Tuning a minibinder against ribosome-binding factor A

Ribosome-binding factor A is a bacterial protein that helps the small ribosomal subunit mature. Its site for this 66-residue, two-helix binder spanned an acidic loop, exposed strands and a helical stretch near the C-terminus. All structures and binding effects described here came from computation, and none was measured at the bench.

Target sequence: MSRRSNNGSARQYPRTARLNELLREIIAEEIDHLDDDRLQLLTVTSVVVDGDLRHAQVFYDSLQGEEGDAEILEALGEMRWKLQGAIARQARMKHTPGLSFAPDHGVRSGARIESLLAELPEPGPEPTES

Starting binder sequence: SRKREKKKAWLEIVRSALRSLEKSYEKVKARVEATGNEELERALKILYRKLMFPRDMEERLIRAIN

Here is the predicted structure of the unmutated complex.
Amino acid sequence: MSRRSNNGSARQYPRTARLNELLREIIAEEIDHLDDDRLQLLTVTSVVVDGDLRHAQVFYDSLQGEEGDAEILEALGEMRWKLQGAIARQARMKHTPGLSFAPDHGVRSGARIESLLAELPEPGPEPTES
Amino acid sequence: SRKREKKKAWLEIVRSALRSLEKSYEKVKARVEATGNEELERALKILYRKLMFPRDMEERLIRAIN
């Protein structure tokens, strides 16, 4: 766990967290530029680079949910080299990390959220002015 | 063109998802405010993150259509 400051509202990220976010941005933008029909409803939610910078795991979510995973993973695997090329050009890392892809299970809890919503009574309508 | 028409169709899908997620977000938010339930607070954070994703998709699709 990296050291973080809690002086008031200031936040500091570990050094790998900044690299993680940079890689996420590079990968997301390259996926958008590649314009693959299978990935139009996808979001790259986070990237986690290993401490030795040799490997990064790319997490995604999509509007298709689990039903889209096989097609999405196939498409991402097919373009993996292009994504690594974008990283090499823009991140200036000594070694371009290898990439793996997985759905973001933390964000993917949508099915459970729908169950929670189904069990909750509706809140009343918004108060009228009076 | 066909490619532009596909992007418009995807944009409509994204906008439909945004409307649905916004409704879900407001429902869970109201419950969190009423109860303080920790599981619902975690669910609200997940919904907020999910809401931001189709907003980003919408922006990208609009830019690509233009």

Binder helix 1 began at the target's D35 and D37, passed L63 and ended near L117. Helix 2 ran back over target I113, V107 and the strand containing T43. Each mutant was built on, and compared with, the best design so far, and edit positions always refer to the binder.

Mutant 1. Changing W to D at position 10, in helix 1, was predicted to weaken binding greatly. The tryptophan had rested against target D37, Q40 and L41, and without it the binder could not be placed reliably. Aspartate offers little packing surface, and its negative charge was probably unwelcome beside the target's D37.

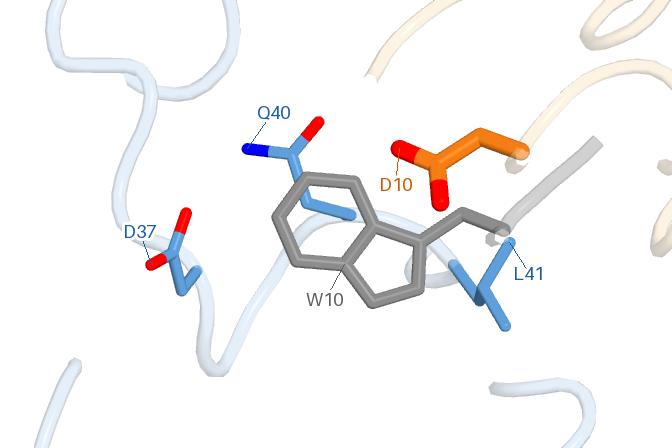
W to D at position 10 near target D37, Q40 and L41, with the old side chain gray, the new one orange and target residues blue. Here and below, any dashes link polar atoms that lie close in one sampled model; a bond that most other predictions lack is treated as absent in the text.

Mutant 2. With M to Q at position 57, in helix 2, computed binding went down. Methionine had lain against three target leucines, L41, L42 and L63, whereas glutamine only grazed target Q40 and L42. The two side chains are similar in length, so a polar amide probably suited this greasy patch poorly. A new contact between binder L40 and target L120 did not compensate.

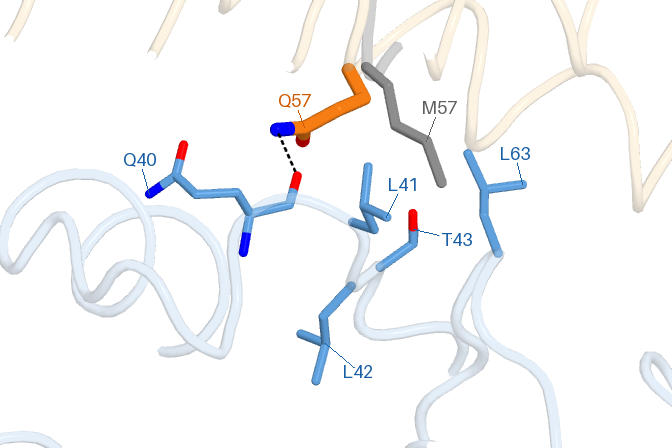
M to Q at position 57, with target Q40, L41, L42, T43 and L63.

Mutant 3. I to M at position 46, in helix 2, left predicted binding essentially unchanged, and the edit was not kept. Isoleucine had packed against target I113, while methionine merely brushed G106, S109 and I113. Binder K50 lost its contacts with target D61 and V107, but binder E39 and L40 gained contacts with target L116 and L120, respectively. These shifts may have cancelled out.

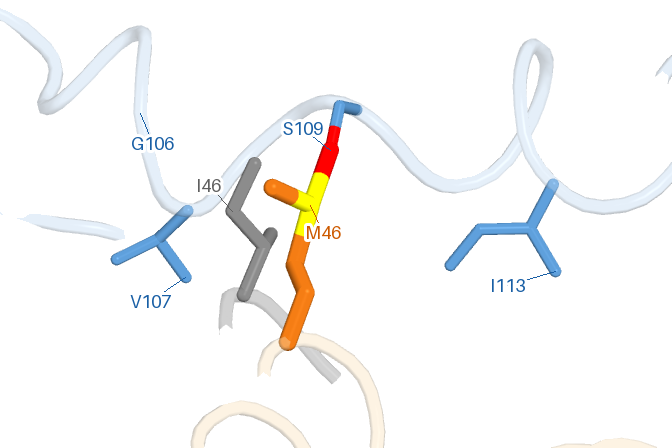
I to M at position 46, with target G106, V107, S109 and I113.

Mutant 4. K to R at position 3, near the start of helix 1, was predicted to strengthen binding. Lysine had formed a salt bridge with target D35. Arginine bridged to both D35 and D37 and hydrogen-bonded to the D35 backbone, plausibly because its broad guanidinium group can engage several oxygens at once. Binder E39 and L40 also picked up target L116 and L120. This became the best design so far, and R3 was carried forward.

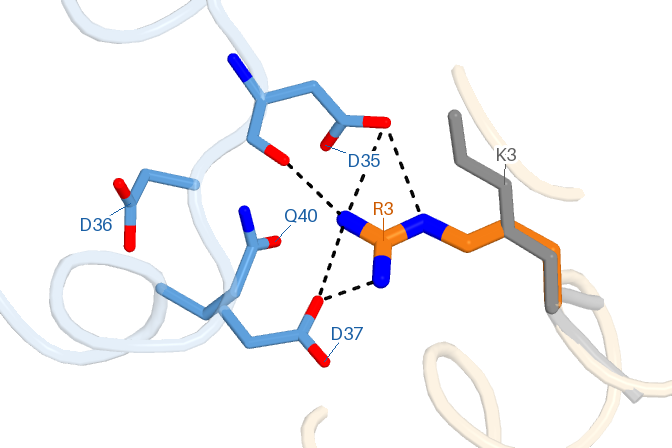
K to R at position 3, with target D35, D36, D37 and Q40.

Mutant 5. The mutant with W to Y at position 10 underperformed in silico. Tyrosine still packed against target Q40 and L41 but no longer against D37. Binder R3 lost its bonds to target D37 and the D35 backbone, and binder L40 lost target L116. The larger indole ring may have seated helix 1 better on the loop.

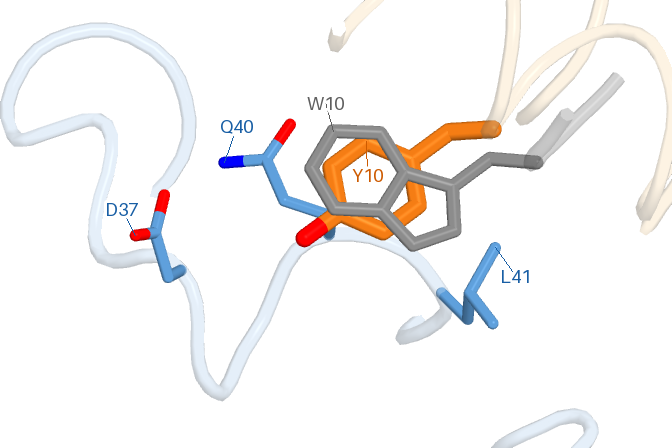
W to Y at position 10, with target D37, Q40 and L41.

Mutant 6. Combining K to R at position 6, R to K at position 31 and L to F at position 40 lowered computed binding. R6 retained the salt bridge to target D37 and added packing there. K31 settled against target L120, which arginine had only skimmed, and F40 covered target L116 and L120 as leucine had. Binder S24 and K27 gained contacts too, but R3 again lost its bonds to target D37 and the D35 backbone. This mutant alone could not show which edit was responsible.

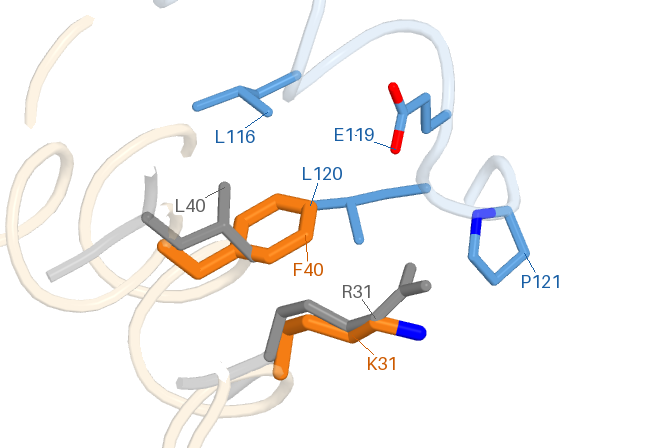
R to K at position 31 and L to F at position 40, with target L116, E119, L120 and P121.

Mutant 7. After A to E at position 30, late in helix 1, the binder performed about the same in silico, so alanine stayed. It had made only glancing contact with target P123, and glutamate found no lasting partner. The position appeared to lie at the rim, where a charge could face solvent.

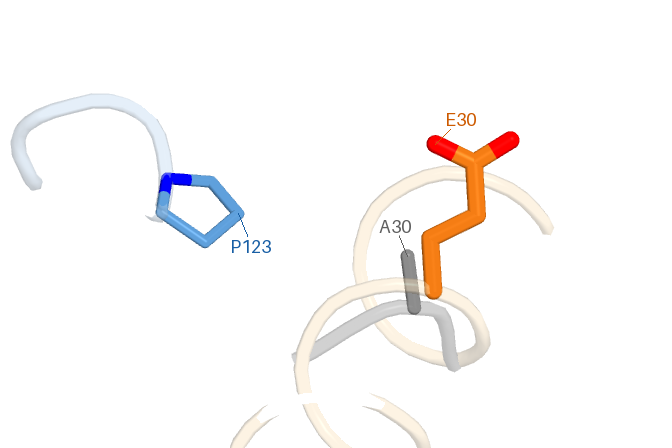
A to E at position 30, with target P123.

Mutant 8. Together, V to Y at position 14, K to Y at position 27 and L to T at position 61 were predicted to weaken binding severely. Binder V14 had packed against target L63, while binder K27 and L61 had lightly touched target L117 and Q40, respectively. No dependable arrangement of the complex emerged. A bulky ring might have crowded target L63, but the edits were not tested separately.

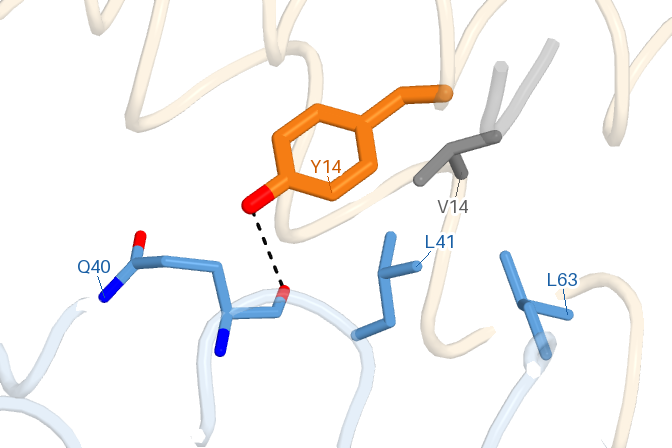
V to Y at position 14, with target Q40, L41 and L63.

Mutant 9. Computed binding fell steeply with K to W at position 7, in helix 1. Lysine had made a salt bridge with target D35 and a hydrogen bond with Q40. With tryptophan, the binder's placement became uncertain. A bulky, uncharged ring was presumably a poor substitute for a flexible amine beside an acidic loop.

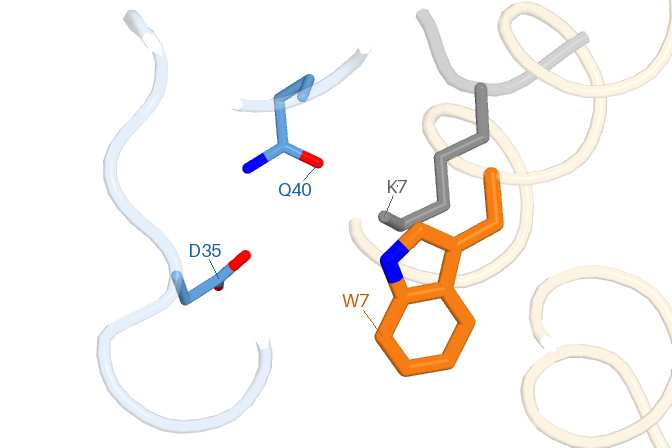
K to W at position 7, with target D35 and Q40.

Mutant 10. A mutant carrying R to G at position 3, K to W at position 27 and A to V at position 30 was predicted to bind far worse. Binder R3 had gripped target D35 and D37, whereas K27 and A30 had scarcely reached target L117 and P123. The complex could no longer be modelled with confidence. Removing the arginine was a plausible cause, though the other edits may have contributed.

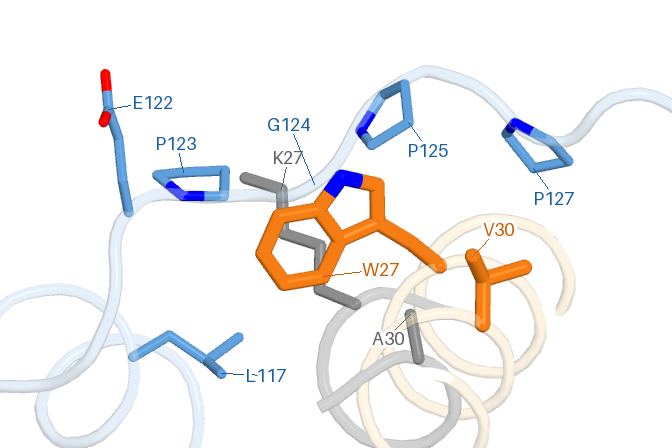
K to W at position 27 and A to V at position 30, with target L117, E122 and P123.

Mutant 11. K to R at position 27, in helix 1, made no real difference to predicted binding and was not retained. Where lysine had grazed target L117, arginine formed a salt bridge with E122 and packed against P123. The added contacts did not explain the flat result, although exposed ion pairs often contribute little.

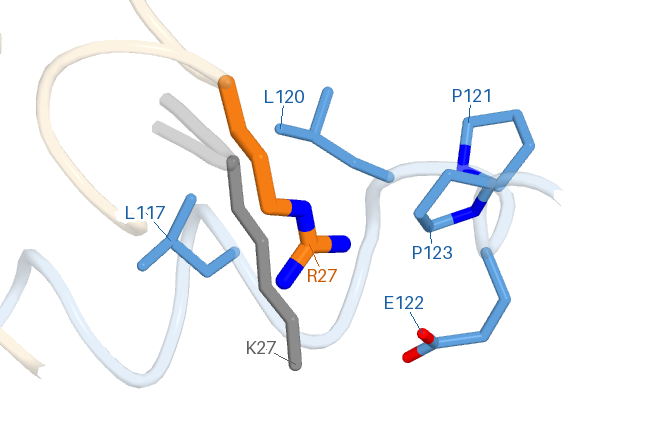
K to R at position 27, with target L117, E122 and P123.

Mutant 12. With K to Q at position 7, the binder underperformed by a wide margin in silico. Glutamine kept neither the salt bridge to target D35 nor the hydrogen bond to Q40, and made no other stable contact. Since both a polar and an aromatic replacement fared poorly, the positive charge was probably what mattered.

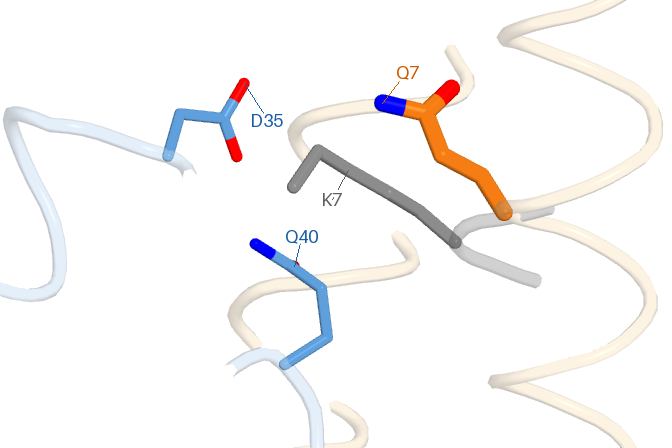
K to Q at position 7, with target D35 and Q40.

Mutant 13. W to F at position 10 sent computed binding down. Phenylalanine packed against the same target residues as tryptophan: D37, Q40 and L41. Yet, as with tyrosine, binder R3 lost its bonds to target D37 and the D35 backbone, and binder L40 lost target L116. Tryptophan's advantage may thus have lain partly in positioning the rest of the binder.

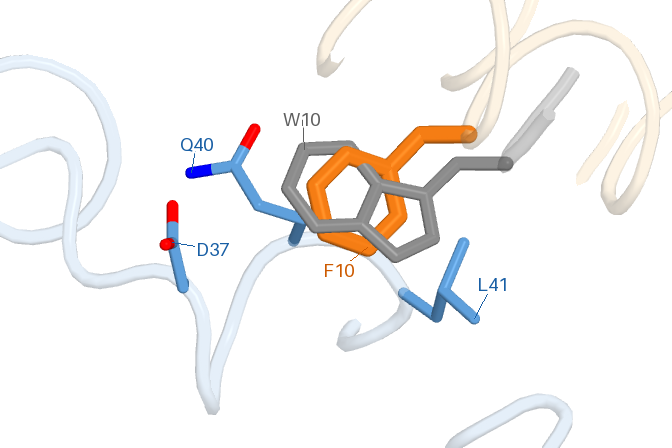
W to F at position 10, with target D37, Q40 and L41.

Mutant 14. R to Y at position 3 was predicted to weaken binding sharply. Arginine's salt bridges and backbone hydrogen bond gave way to a faint contact with target D35, and new packing between binder I46 and target G110 did not make up for them. Like position 7, this position seemed to need a positive charge.

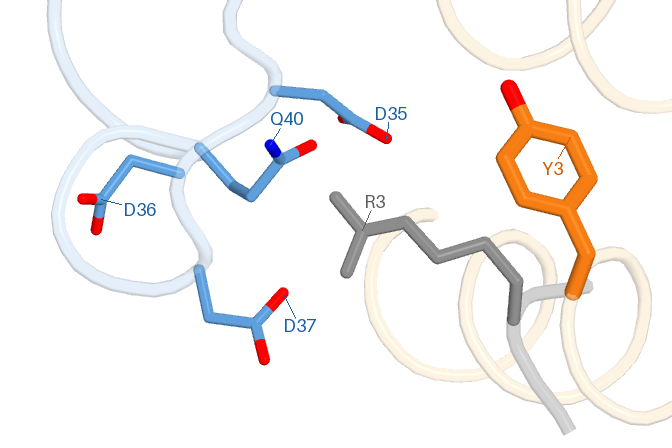
R to Y at position 3, with target D35, D36, D37 and Q40.

Mutant 15. On its own, K to R at position 6, in helix 1, was predicted to bind worse. R6 kept the salt bridge to target D37 and also packed against it, but binder R3 lost D37 and the D35 backbone, and binder E39 lost target L116. The two arginines may have competed for one aspartate, which could also account for the decline in mutant 6.

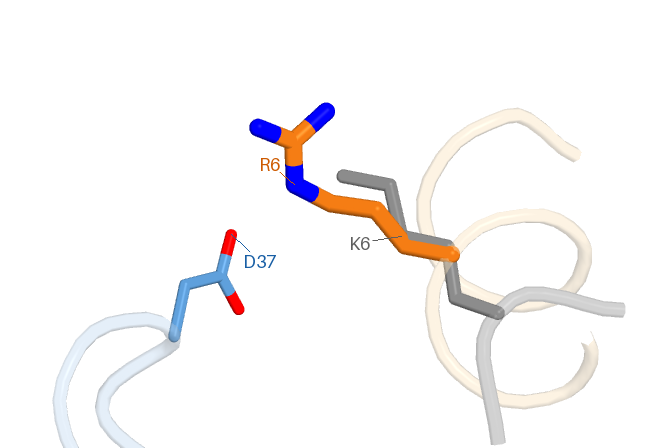
K to R at position 6, with target D37.

Mutant 16. The combination of W to Y at position 10, A to E at position 34 and P to Y at position 54 outperformed the best design so far in silico. Y10 again lost target D37, and R3 again lost its extra bonds. Neither residue at position 34 held a contact. Proline 54 had also had no steady partner, but Y54 packed against target T43 and L63 and hydrogen-bonded to D61 and the S62 backbone, while binder M57 shifted from target L63 to T43. Y54 was the likeliest source of the gain, filling space and perhaps regularizing helix 2, but it was never tested alone. All three edits were carried forward.

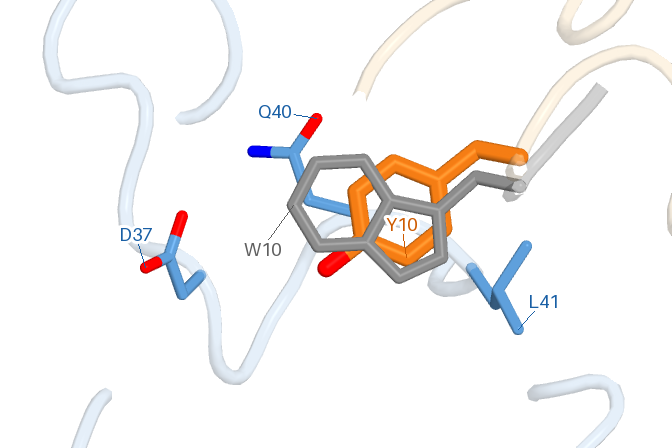
W to Y at position 10, with target D37, Q40 and L41.

Mutant 17. Computed binding held roughly level with R to E at position 31, in helix 1, so arginine remained. It had packed against target P123, whereas glutamate had no persistent contact. Binder Y10 gained a hydrogen bond to the target's D37 backbone, while binder V28 and M57 lost target L117 and T43. Tolerance of a charge reversal suggested that this position contributed little.

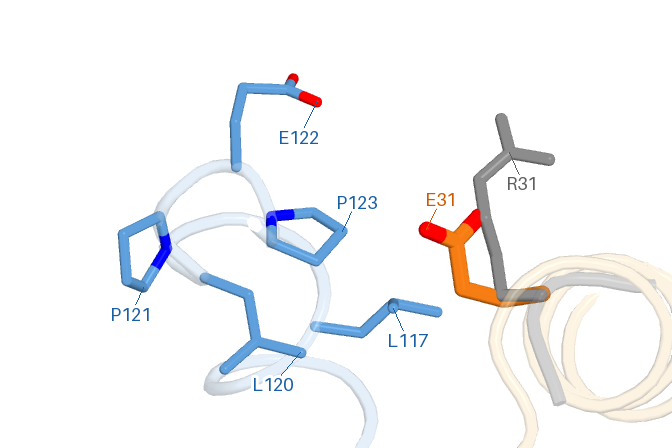
R to E at position 31, with target P121, E122 and P123.

Mutant 18. L to Y at position 61, near the end of helix 2, was predicted to strengthen binding. Leucine had made no consistent contact, but tyrosine hydrogen-bonded to both the backbone and the side chain of target Q40. Its length and polar tip probably reached partners that leucine could not, outweighing the lost salt bridge between binder K50 and target D61. The edit was kept.

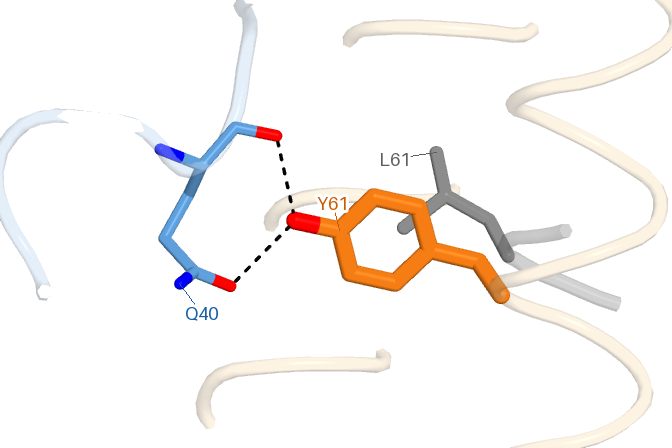
L to Y at position 61, with target Q40.

Mutant 18 was the best design overall, carrying R3, Y10, E34, Y54 and Y61. It was predicted to bind far better than the start, with a confidently modelled interface.

Final binder sequence: SRRREKKKAYLEIVRSALRSLEKSYEKVKARVEETGNEELERALKILYRKLMFYRDMEERYIRAIN

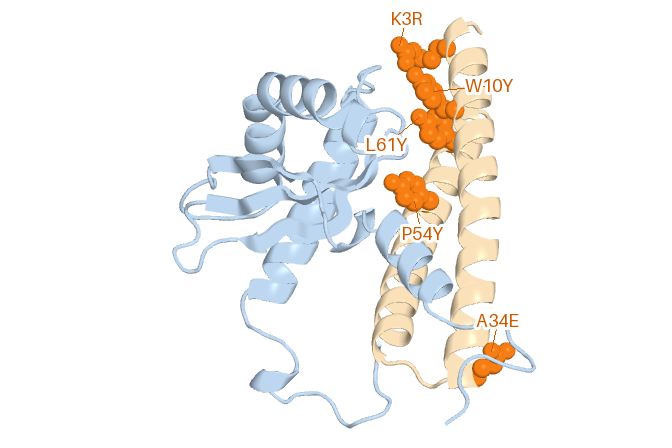
The final complex, with the target pale blue, the binder pale orange and side chains that differ from the start as orange spheres.

The predictions favored positive charge facing target D35 and D37: arginine at binder position 3 and lysines at 6 and 7. Neutral replacements at 3 or 7 were very costly, and a second arginine at 6 was also disfavored. Against target Q40 and L41, position 10 wanted an aromatic ring rather than an acid, with tryptophan preferred in single edits even though the final design carried tyrosine.

Along the target's L41 to T43 and its D61 to L63, the predictions favored hydrophobic packing with well-placed hydrogen bonds: methionine rather than glutamine at binder position 57, tyrosine at 61 reaching target Q40, and probably tyrosine at 54. Binder L40, A43, I46 and L47 supplied nonpolar cover for target V107, I113, L116 and L120, though few alternatives were tried there. Single edits at binder positions 27, 30 and 31 changed little, so the rim near target E122 and P123 offered less than the acidic loop and the surface beside it.